Target, S-adenosylmethionine decarboxylase proenzyme from Candidatus Aenigmatarchaeota archaeon (possibly one domain of it): MGKLRNIQIIAEFYGCDPGLISRSDTVKKIINRAIRKSKLTKIRSHYHQFRPSGVTGVVLLAESHITMHSWPEYNYLALDLFSCGDKKKAKIAIEQLTKDFKPLRLKKQIVIRGL
Starting binder, an antibody Fv given as VH and VL: VH: DVQLQESGPSLVKPSQTLSLTCSVTGDSIKDLGWSWIRKFPGNRLEYMGFVLLFDQTLYNPSLKSRISITRDTSKNQYYLDLNSVTTEDTATYYCANLLDFYWGQGTLVTVSA VL: DIVLTQSPATLSVTPGNSVSLSCRASQSINQFLHWYQQKSHESPRLLIKYATQSASGIPSRFSGSGSGTDFTLSINSVETEDFGMYFCQQSYTLLLTFGGGTKLEIK

Folding the sequences together gives this model.
């Protein structure tokens, strides 16, 4: 184990139904569910609705964050989750996001950050 | 070079369960959605459903109460179970990955008394 | 459900002539429309993906056009091996749907 290890999970959600990734209220609902199921603590969030569709969202968590951007016209959502110390919560969050966004393909990378 | 191969019985009696296996070689099924599609004798194609990541499923509503699609990532296989079949379920059944456009060869299943 | 309507249902053509096959979607599907050829007792063969992109190994006489709701598969100088069924399929939503097909037959 490293001295100070944080992880960033970079996730590509391919083949997403546009109805799940087009509108900010839908995306917000899905992300909030993942935060609850993983027992992460949300401090604040902001979601921007693009025209005609698509969402950029940022979520400040107690010791981490989630950011995302969706391109419904390409059935695609990009998401990153930075987690300070607790890999288990981050993995549960990604699993729940995958279940709710229902991609046909998930590609992810785990980047180790810190000292 | 991903390959998909259907296997299972070619004859099933009415009211029984039609069970098929799709064996996948050349790639892991773990991080991808996999589908079943059928073609009726009149050349109509019907999407039946997906098995998705984390064993989630999405079924054609017309089949919802009768269909089950499952997978076994350790065997790199996924499965179709269609319950309570009738002669109207006679069709050629295909396994497929429709994101990358891979199709199996198809297997004809006849439902007959 | 997104309904795909193919027309005509049957198209009779003399080899060497050119044809166009139509697929219309009940709502915009952007470019998420794919064309297949299917001959008797064979798997569907992908011809065109994403409305306009030729699949690997497909003869140049096949081309696709359109976006949104109206899509066309064009076959220039039809050959005898081209006779069979042609299907469109949308992948804009996870509840995938197919068109009813067009039968291309010798006149």
């Amino acid at each position: 184990m490293g001295k100070l290890r944080n992880i960033q999970i970079i996730a590509e959600f391919y083949g997403c139904d546009p109805g799940l990734i087009s509108r900010s209220d839908t995306v917000k609902k899905i992300i909030n569910r993942a935060i609850r199921k993983s027992k992460l603590t949300k401090i604040r969030s902001h979601y921007h609705q693009f025209r005609p569709s698509g969402v950029t969202g940022v979520v400040l968590l107690a010791e981490s964050h989630i950011t995302m951007h969706s391109w419904p016209e390409y059935n695609y959502l990009a998401l990153d989750l930075f987690s300070c110390g607790d890999k288990k919560k981050a993995k549960i969050a990604i699993e729940q996001l995958t279940k709710d966004f229902k991609p046909l393909r998930l590609k992810k990378q785990i980047v180790i950050r810190g000292l | 070079d991903v390959q998909l191969q259907e296997s299972g019985p070619s004859l099933v009696k009415p009211s029984q369960t039609l069970s098929l296996t799709c064996s996948v070689t050349g790639d892991s099924i773990k991080d991808l959605g996999w589908s079943w599609i059928r073609k009726f004798p009149g050349n109509r194609l019907e999407y039946m459903g997906f098995v998705l990541l984390f064993d989630q499923t999405l079924y054609n509503p017309s089949l919802k109460s009768r269909i089950s699609i499952t997978r076994d990532t350790s065997k790199n296989q996924y499965y179709l179970d269609l319950n309570s079949v009738t002669t109207e379920d006679t069709a050629t059944y295909y396994c497929a990955n429709l994101l990358d456009f891979y199709w199996g060869q198809g297997t004809l299943v006849t439902v007959s008394a | 459900d997104i309904v795909l309507t193919q027309s005509p249902a049957t198209l009779s053509v003399t080899p060497g002539n050119s044809v166009s096959l139509s697929c219309r979607a009940s709502q915009s599907i952007n470019q998420f429309l794919h064309w297949y050829q299917q001959k008797s007792h064979e798997s569907p063969r992908l011809l065109i993906k994403y409305a306009t992109q030729s699949a690997s190994g497909i003869p140049s006489r096949f081309s696709g056009s359109g976006s949104g709701t109206d899509f066309t598969l064009s076959i220039n100088s039809v050959e005898t091996e081209d006779f069979g069924m042609y299907f469109c399929q949308q992948s804009y939503t996870l509840l995938l749907t197919f068109g009813g097909g067009t039968k291309l037959e010798i006149k």

Residues are numbered sequentially along each chain shown. No structure or effect described here was measured: each variant was modelled by structure prediction, and how well its interface came out in the computation is the basis for every outcome.

The site on the target combined a strand (Leu104, Arg105, Leu106) with nearby helix residues (Pro18, Glu95, Thr98, Lys99) and loops (Asp17, Pro72 to Asn75, Lys102, Pro103). It was therefore part greasy and part polar, with several positive charges. In the starting model, VH covered the strand and the Thr98 helix. Asp31 and Gly33 paired with the strand backbone, Phe50, Leu53 and Leu99 lay on its side chains, and Asp100 formed a salt bridge with Arg105. VL covered the loops through Phe32, Tyr92, Thr93 and Leu94.

The first variant was VL N30S/F32W, in CDR-L1. Asn30 only grazed target Glu73, while Phe32 lay against Glu73, Tyr74 and Asn75. Together the edits were predicted to be harmful, though not drastically so. Ser30 had no lasting contact. Trp32 kept all three of phenylalanine's neighbours and its side chain gained a hydrogen bond to the backbone of Glu73. The contacts do not explain the loss, and the two edits cannot be separated. The starting design remained the best design so far.

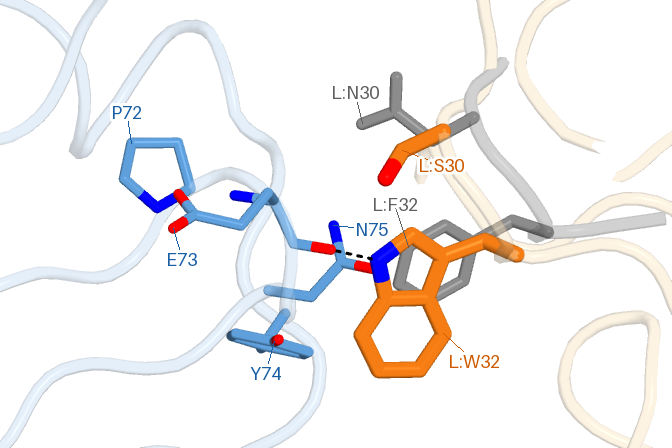
VL N30S/F32W, with the old side chains in gray, the new ones in orange and target residues Pro72, Glu73, Tyr74 and Asn75 in blue. Only one of the repeated predictions is pictured each time, with dashes for its possible hydrogen bonds; some don't hold up in repeat predictions, and the text doesn't count them.

Next came VH L32K/G33A, in CDR-H1. Leu32 rested on target Arg105, and Gly33 shared a backbone-to-backbone hydrogen bond with Leu104. This pair was predicted to be helpful, and it was carried forward as the best design so far. Ala33 kept the backbone bond and added contact with Leu104, a plausible gain because both side chains are apolar. Lys32 still lay along Arg105 despite the like charges, which would not be expected to help by themselves. How much each edit contributed is unknown.

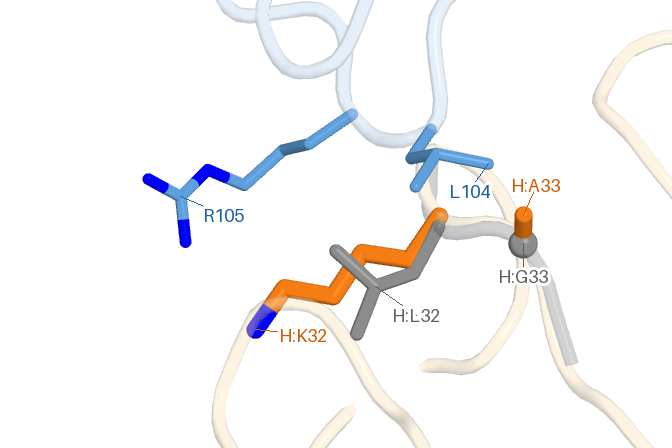
VH L32K/G33A beside target residues Leu104 and Arg105.

VH L53F/F54N changed two neighbours in CDR-H2. Leu53 touched target Thr98 and Leu106, and Phe54 covered Glu95, Thr98 and Lys99. The prediction was strongly harmful, and the variant was dropped. The model did not settle on a trustworthy placement, so no new contacts can be read from it. One possible reason is that asparagine, smaller and polar, could not replace the broad ring at 54, but the phenylalanine at 53 may equally have been to blame.

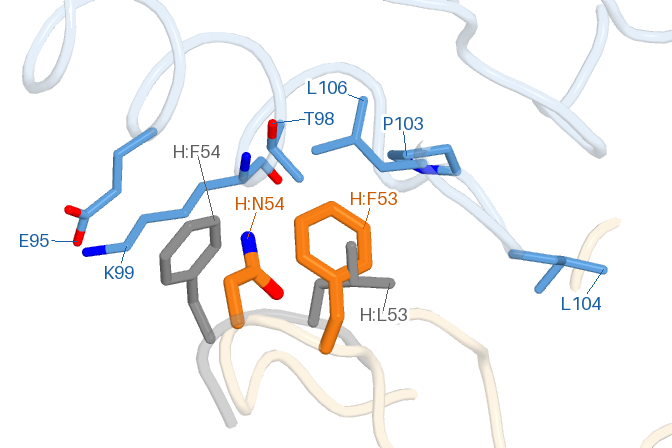
VH L53F/F54N, laid onto the earlier design's pose, near target residues Glu95, Thr98, Lys99, Pro103, Leu104 and Leu106.

VH F50Y/L52P also fell in CDR-H2. Phe50 sat on target Leu104, and Leu52 lay against Lys102. Here too the edits were predicted to be very harmful, and the best design so far did not change. Again the binding pose was too uncertain to give contacts. Tyrosine would bring a polar hydroxyl towards a leucine, and this may have counted against it, although the proline at 52 could also account for the result.

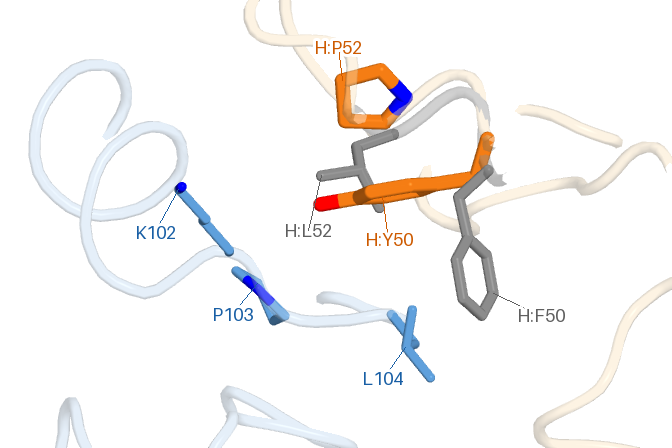
VH F50Y/L52P with target residues Lys102, Pro103 and Leu104.

VH L58M/VL F32Y paired a CDR-H2 residue that had no lasting target contact with the CDR-L1 ring that lay on Glu73, Tyr74 and Asn75. The combination was predicted to be harmful, by a moderate margin, and was not kept. Met58 still touched nothing steadily. Tyr32 gained side-chain hydrogen bonds to the backbones of Pro72 and Glu73 and reached Pro18, but left Tyr74. Nearby, VL Gln31 lost its hydrogen bond to the Glu73 backbone, and VL Leu94 moved from Asp17 towards Lys102. The new polar bonds may simply not have repaid this rearrangement.

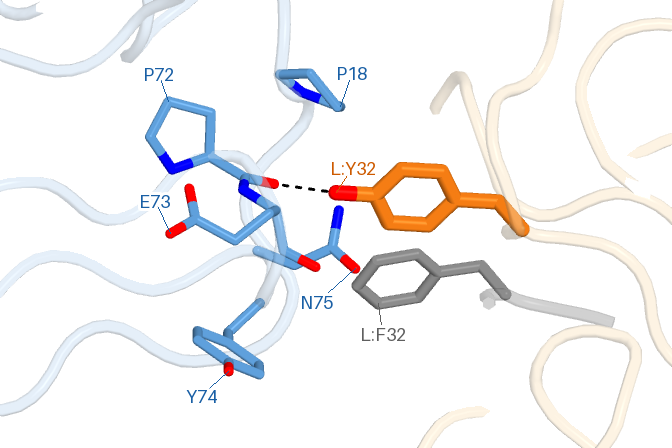
VL F32Y, from the variant VH L58M/VL F32Y, among target residues Pro18, Pro72, Glu73, Tyr74 and Asn75.

In VH L99A/VL L94Y, the edits lay in CDR-H3 and CDR-L3. VH Leu99 packed against target Leu104 and Arg105. VL Leu94 made a backbone hydrogen bond to Asp17 and also touched Asp17 and Leu104 with its side chain. A large harmful effect was predicted, so the variant was set aside. With no reliable pose, the new contacts are unknown. Alanine removes most of the apolar side chain at 99, a likely contributor, but this variant alone cannot clear Tyr94.

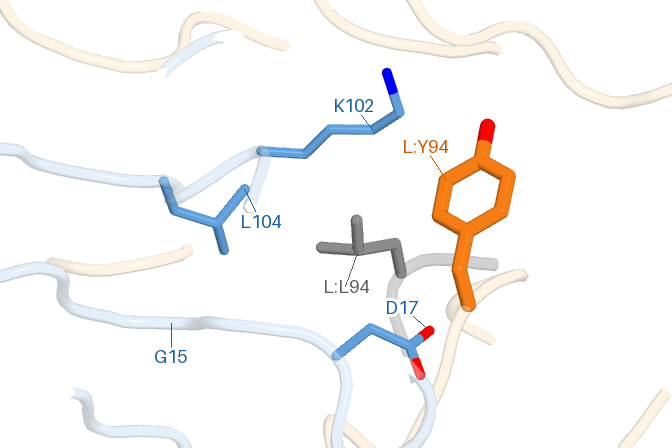
VL L94Y, from the variant VH L99A/VL L94Y, laid onto the earlier design's pose near target residues Gly15, Asp17, Lys102 and Leu104.

VH D31E/L99V returned to Leu99 and its contacts with target Leu104 and Arg105, and also edited Asp31, whose backbone paired with that of Leu106. This variant, too, was predicted to be highly harmful and went no further. Glu31 kept the backbone pairing. Val99 still met Leu104 but no longer Arg105, as might be expected of a shorter side chain. Lys32 also moved away from Arg105, and Leu52 lost Lys102, so the disturbance spread beyond the edited positions.

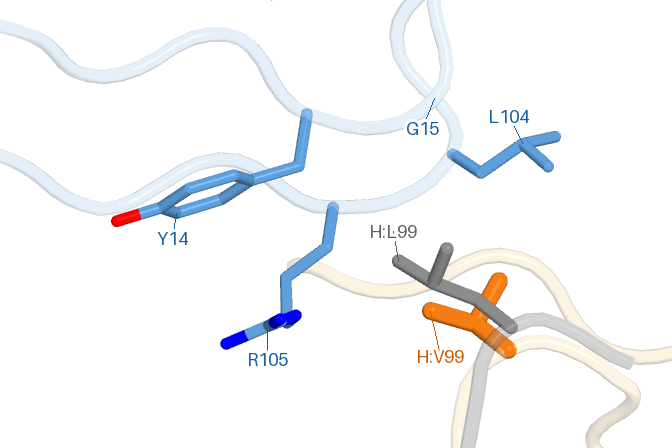
VH L99V, from the variant VH D31E/L99V, with target residues Tyr14, Gly15, Leu104 and Arg105.

VH L53F/VL N30G tried phenylalanine at 53 again, in place of the leucine on target Thr98 and Leu106, this time with a glycine for the VL asparagine that brushed Glu73. The outcome was predicted to be severely harmful, and the best design so far stood. No confident placement emerged. Phenylalanine is bulkier than leucine and may not have fitted between Thr98 and Leu106, though the glycine was changed at the same time.

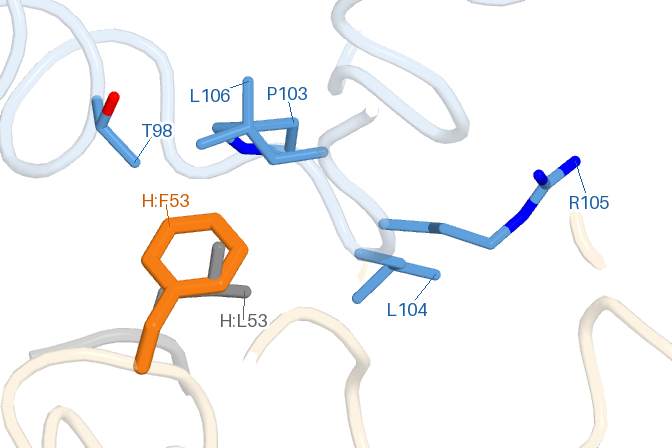
VH L53F, from the variant VH L53F/VL N30G, near target residues Thr98, Pro103, Leu104, Arg105 and Leu106.

VH F54Y/VL L94Y changed Phe54, which covered target Glu95, Thr98 and Lys99, and VL Leu94, which held Asp17 through its backbone and touched Asp17 and Leu104. Both edits were predicted to be helpful as a pair, and they were carried forward. Tyr54 kept all three neighbours; its ring preserved the packing surface, while its hydroxyl may suit this more polar patch. VL Tyr94 kept the backbone bond to Asp17 but gave up the side-chain packing, and VL Gln31 lost its bond to Glu73. The contacts alone do not show where the gain came from.

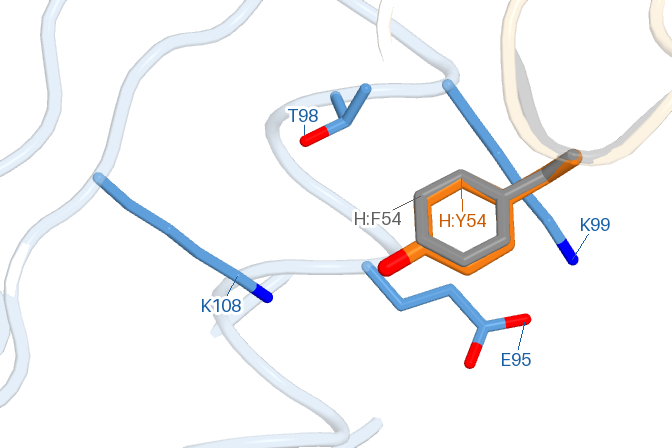
VH F54Y, from the variant VH F54Y/VL L94Y, with target residues Glu95, Thr98, Lys99 and Lys108.

VH Y54L/D100Q then altered the new Tyr54, still on target Glu95, Thr98 and Lys99, along with Asp100, the salt-bridge partner of Arg105. The pair was predicted to be harmful to a large degree and was rejected. Neither Leu54 nor Gln100 kept a steady contact, and Leu52 and Leu99 lost their hold on Lys102 and Leu104. Glutamine is uncharged and cannot form a salt bridge with Arg105, which probably explains part of the loss.

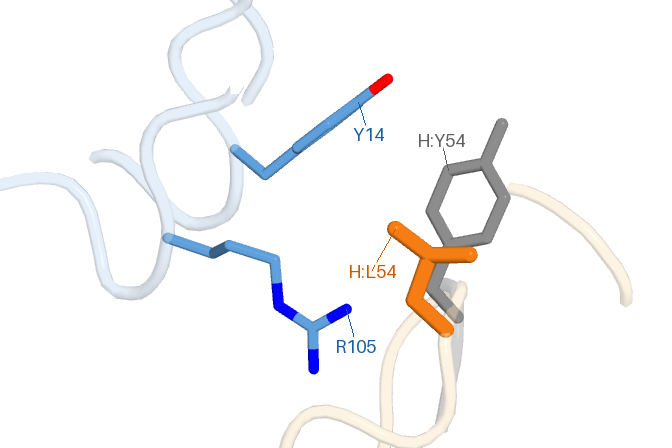
VH Y54L, from the variant VH Y54L/D100Q, with the old binder laid onto the new pose near target residues Tyr14 and Arg105.

VH L53F/L58Q put phenylalanine once more over target Thr98 and Leu106, together with an edit at Leu58, which by now grazed Lys102. Strong harm was predicted, and nothing was carried over. The pose was again unreliable. Phe53 had now failed with three different partners, which makes its extra bulk a reasonable suspect, although it was never tested alone.

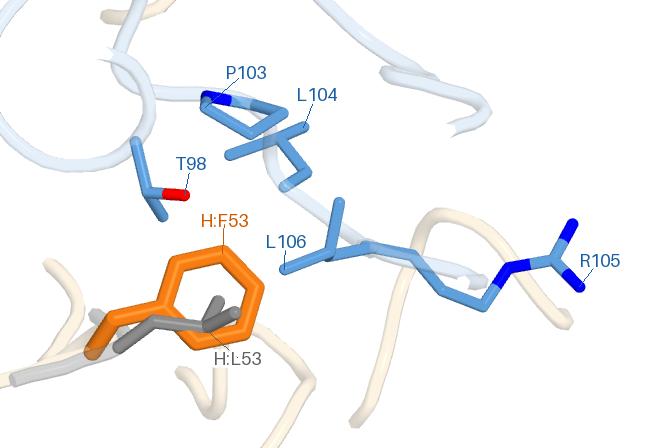
VH L53F, from the variant VH L53F/L58Q, beside target residues Thr98, Pro103, Leu104, Arg105 and Leu106.

VH L53I/VL Y94T made a gentler change at 53, where leucine touched target Thr98 and Leu106, and replaced the VL tyrosine whose backbone bonded to Asp17. These edits were predicted to be harmless, with no real difference either way, so the best design so far was retained. Ile53 kept both neighbours and added Arg105, in keeping with its similar size and apolar character. VL Thr94 lost the backbone bond and made only light contact with Gly15, Asp17 and Leu104.

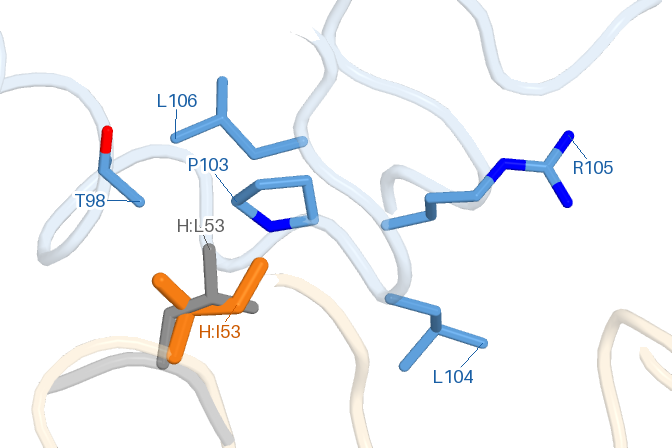
VH L53I, from the variant VH L53I/VL Y94T, near target residues Thr98, Pro103, Leu104, Arg105 and Leu106.

VH K32G/VL Y94L removed the lysine lying along target Arg105 and restored leucine at VL 94, where tyrosine had bonded to Asp17 through its backbone. The change was predicted to be very harmful and was discarded. Leu94 kept that bond and packed on Asp17, Lys102 and Leu104. Gly32 gained a backbone bond with Leu104, but Asp31 lost its pairing with Leu106, and Gln56 its bond to the Lys99 backbone. Since Leu94 had served in earlier best designs, glycine, with no side chain to rest on Arg105, is the likelier cause.

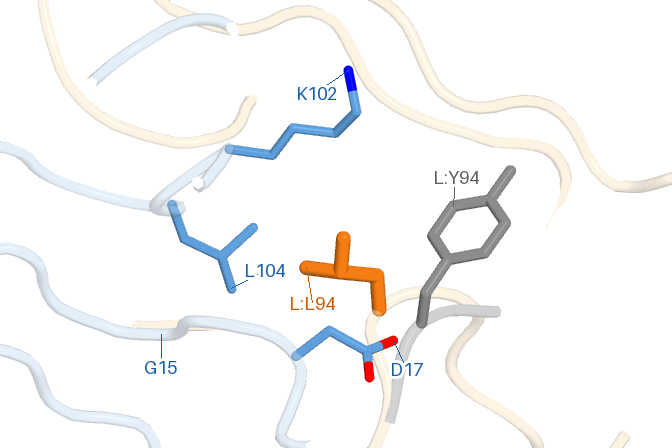
VL Y94L, from the variant VH K32G/VL Y94L, with target residues Gly15, Asp17, Lys102 and Leu104.

VH Y54K/VL S91D placed a positive charge where Tyr54 covered target Glu95, Thr98 and Lys99, and a negative one where VL Ser91 grazed Asn75. It was predicted to be deeply harmful and was not adopted. Lys54 touched the same three residues, and Asp91 still skimmed Asn75. VL Tyr94 exchanged its backbone bond to Asp17 for side-chain bonds to the backbones of Asp17 and Lys102. Repulsion between Lys54 and Lys99 is one plausible reason, even with Glu95 close by.

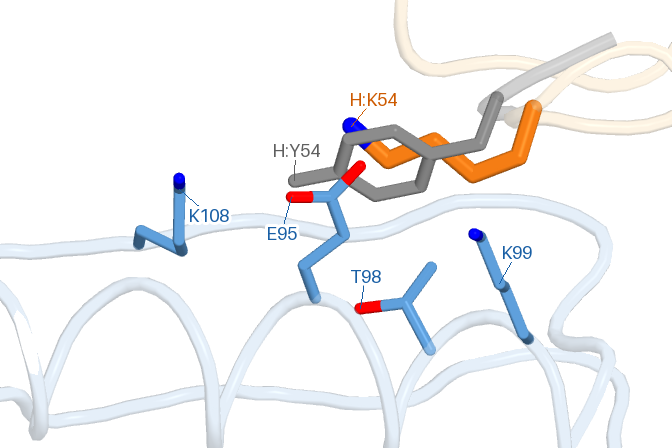
VH Y54K, from the variant VH Y54K/VL S91D, with target residues Glu95, Thr98, Lys99 and Lys108.

VH Q56W/VL T93Y replaced Gln56, which packed on target Lys99, hydrogen-bonded to its backbone and also bonded to Lys102, and VL Thr93, which lay on Pro18. A severe harmful effect was predicted, and the variant was declined. Trp56 only packed on Lys102, while Tyr93 stayed on Pro18. VL Tyr94 gained side-chain bonds to the backbones of Gly15 and Lys102, without rescuing the design. Tryptophan probably could not replace glutamine's polar contacts.

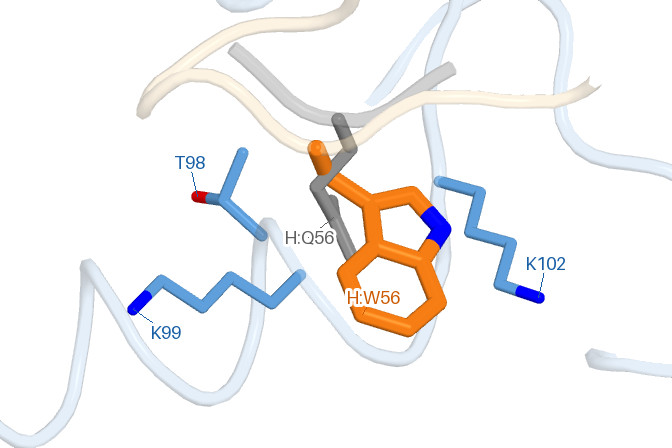
VH Q56W, from the variant VH Q56W/VL T93Y, with target residues Thr98, Lys99 and Lys102.

The overall best was therefore the variant that introduced VH F54Y/VL L94Y on top of VH L32K/G33A. It was predicted to be far better than the starting design, with a confident interface.

Final design, VH and VL: VH: DVQLQESGPSLVKPSQTLSLTCSVTGDSIKDKAWSWIRKFPGNRLEYMGFVLLYDQTLYNPSLKSRISITRDTSKNQYYLDLNSVTTEDTATYYCANLLDFYWGQGTLVTVSA VL: DIVLTQSPATLSVTPGNSVSLSCRASQSINQFLHWYQQKSHESPRLLIKYATQSASGIPSRFSGSGSGTDFTLSINSVETEDFGMYFCQQSYTYLLTFGGGTKLEIK

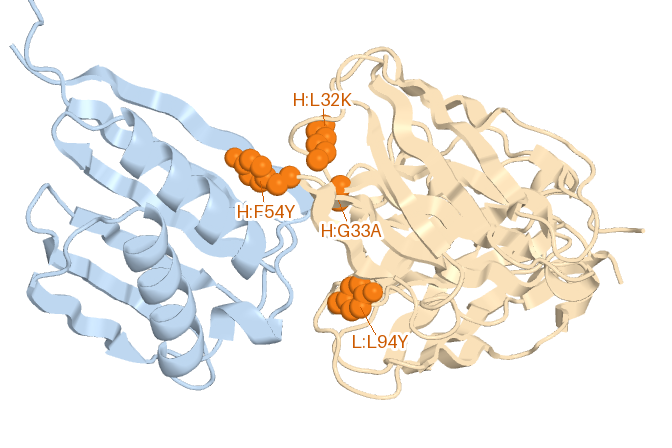
The whole final complex, with the target in pale blue, the binder in pale orange and the side chains that differ from the start as orange spheres.

For this target, the predictions favor a VH that holds the Leu104 to Leu106 strand and the Thr98 helix, with VL closing over the loops. At VH 53 they favor a medium-sized apolar side chain: leucine, or isoleucine at no evident cost, whereas every variant with phenylalanine fared far worse. At 99, leucine looks better than the shorter valine or alanine, though neither was tested alone. Phe50 on Leu104 is best kept, with the caution that its only edit came with a proline.

An aromatic residue seems to suit VH 54, over Glu95, Thr98 and Lys99; asparagine, leucine and lysine all appeared in much poorer variants. Polar roles matter too: Asp100 for Arg105, and Gln56 for Lys99 and Lys102. At VH 32 and 33, lysine and alanine were favored as a pair, and glycine at 32 looks risky. In VL, Phe32 appears preferable to tryptophan or tyrosine, even though both gained hydrogen bonds. Position 94 is more forgiving, having carried leucine, tyrosine or threonine in designs that fared well. What to avoid, on this evidence, is excess bulk at 53, shortened side chains at 99, lost polar partners at 56 and 100, and added positive charge beside Lys99.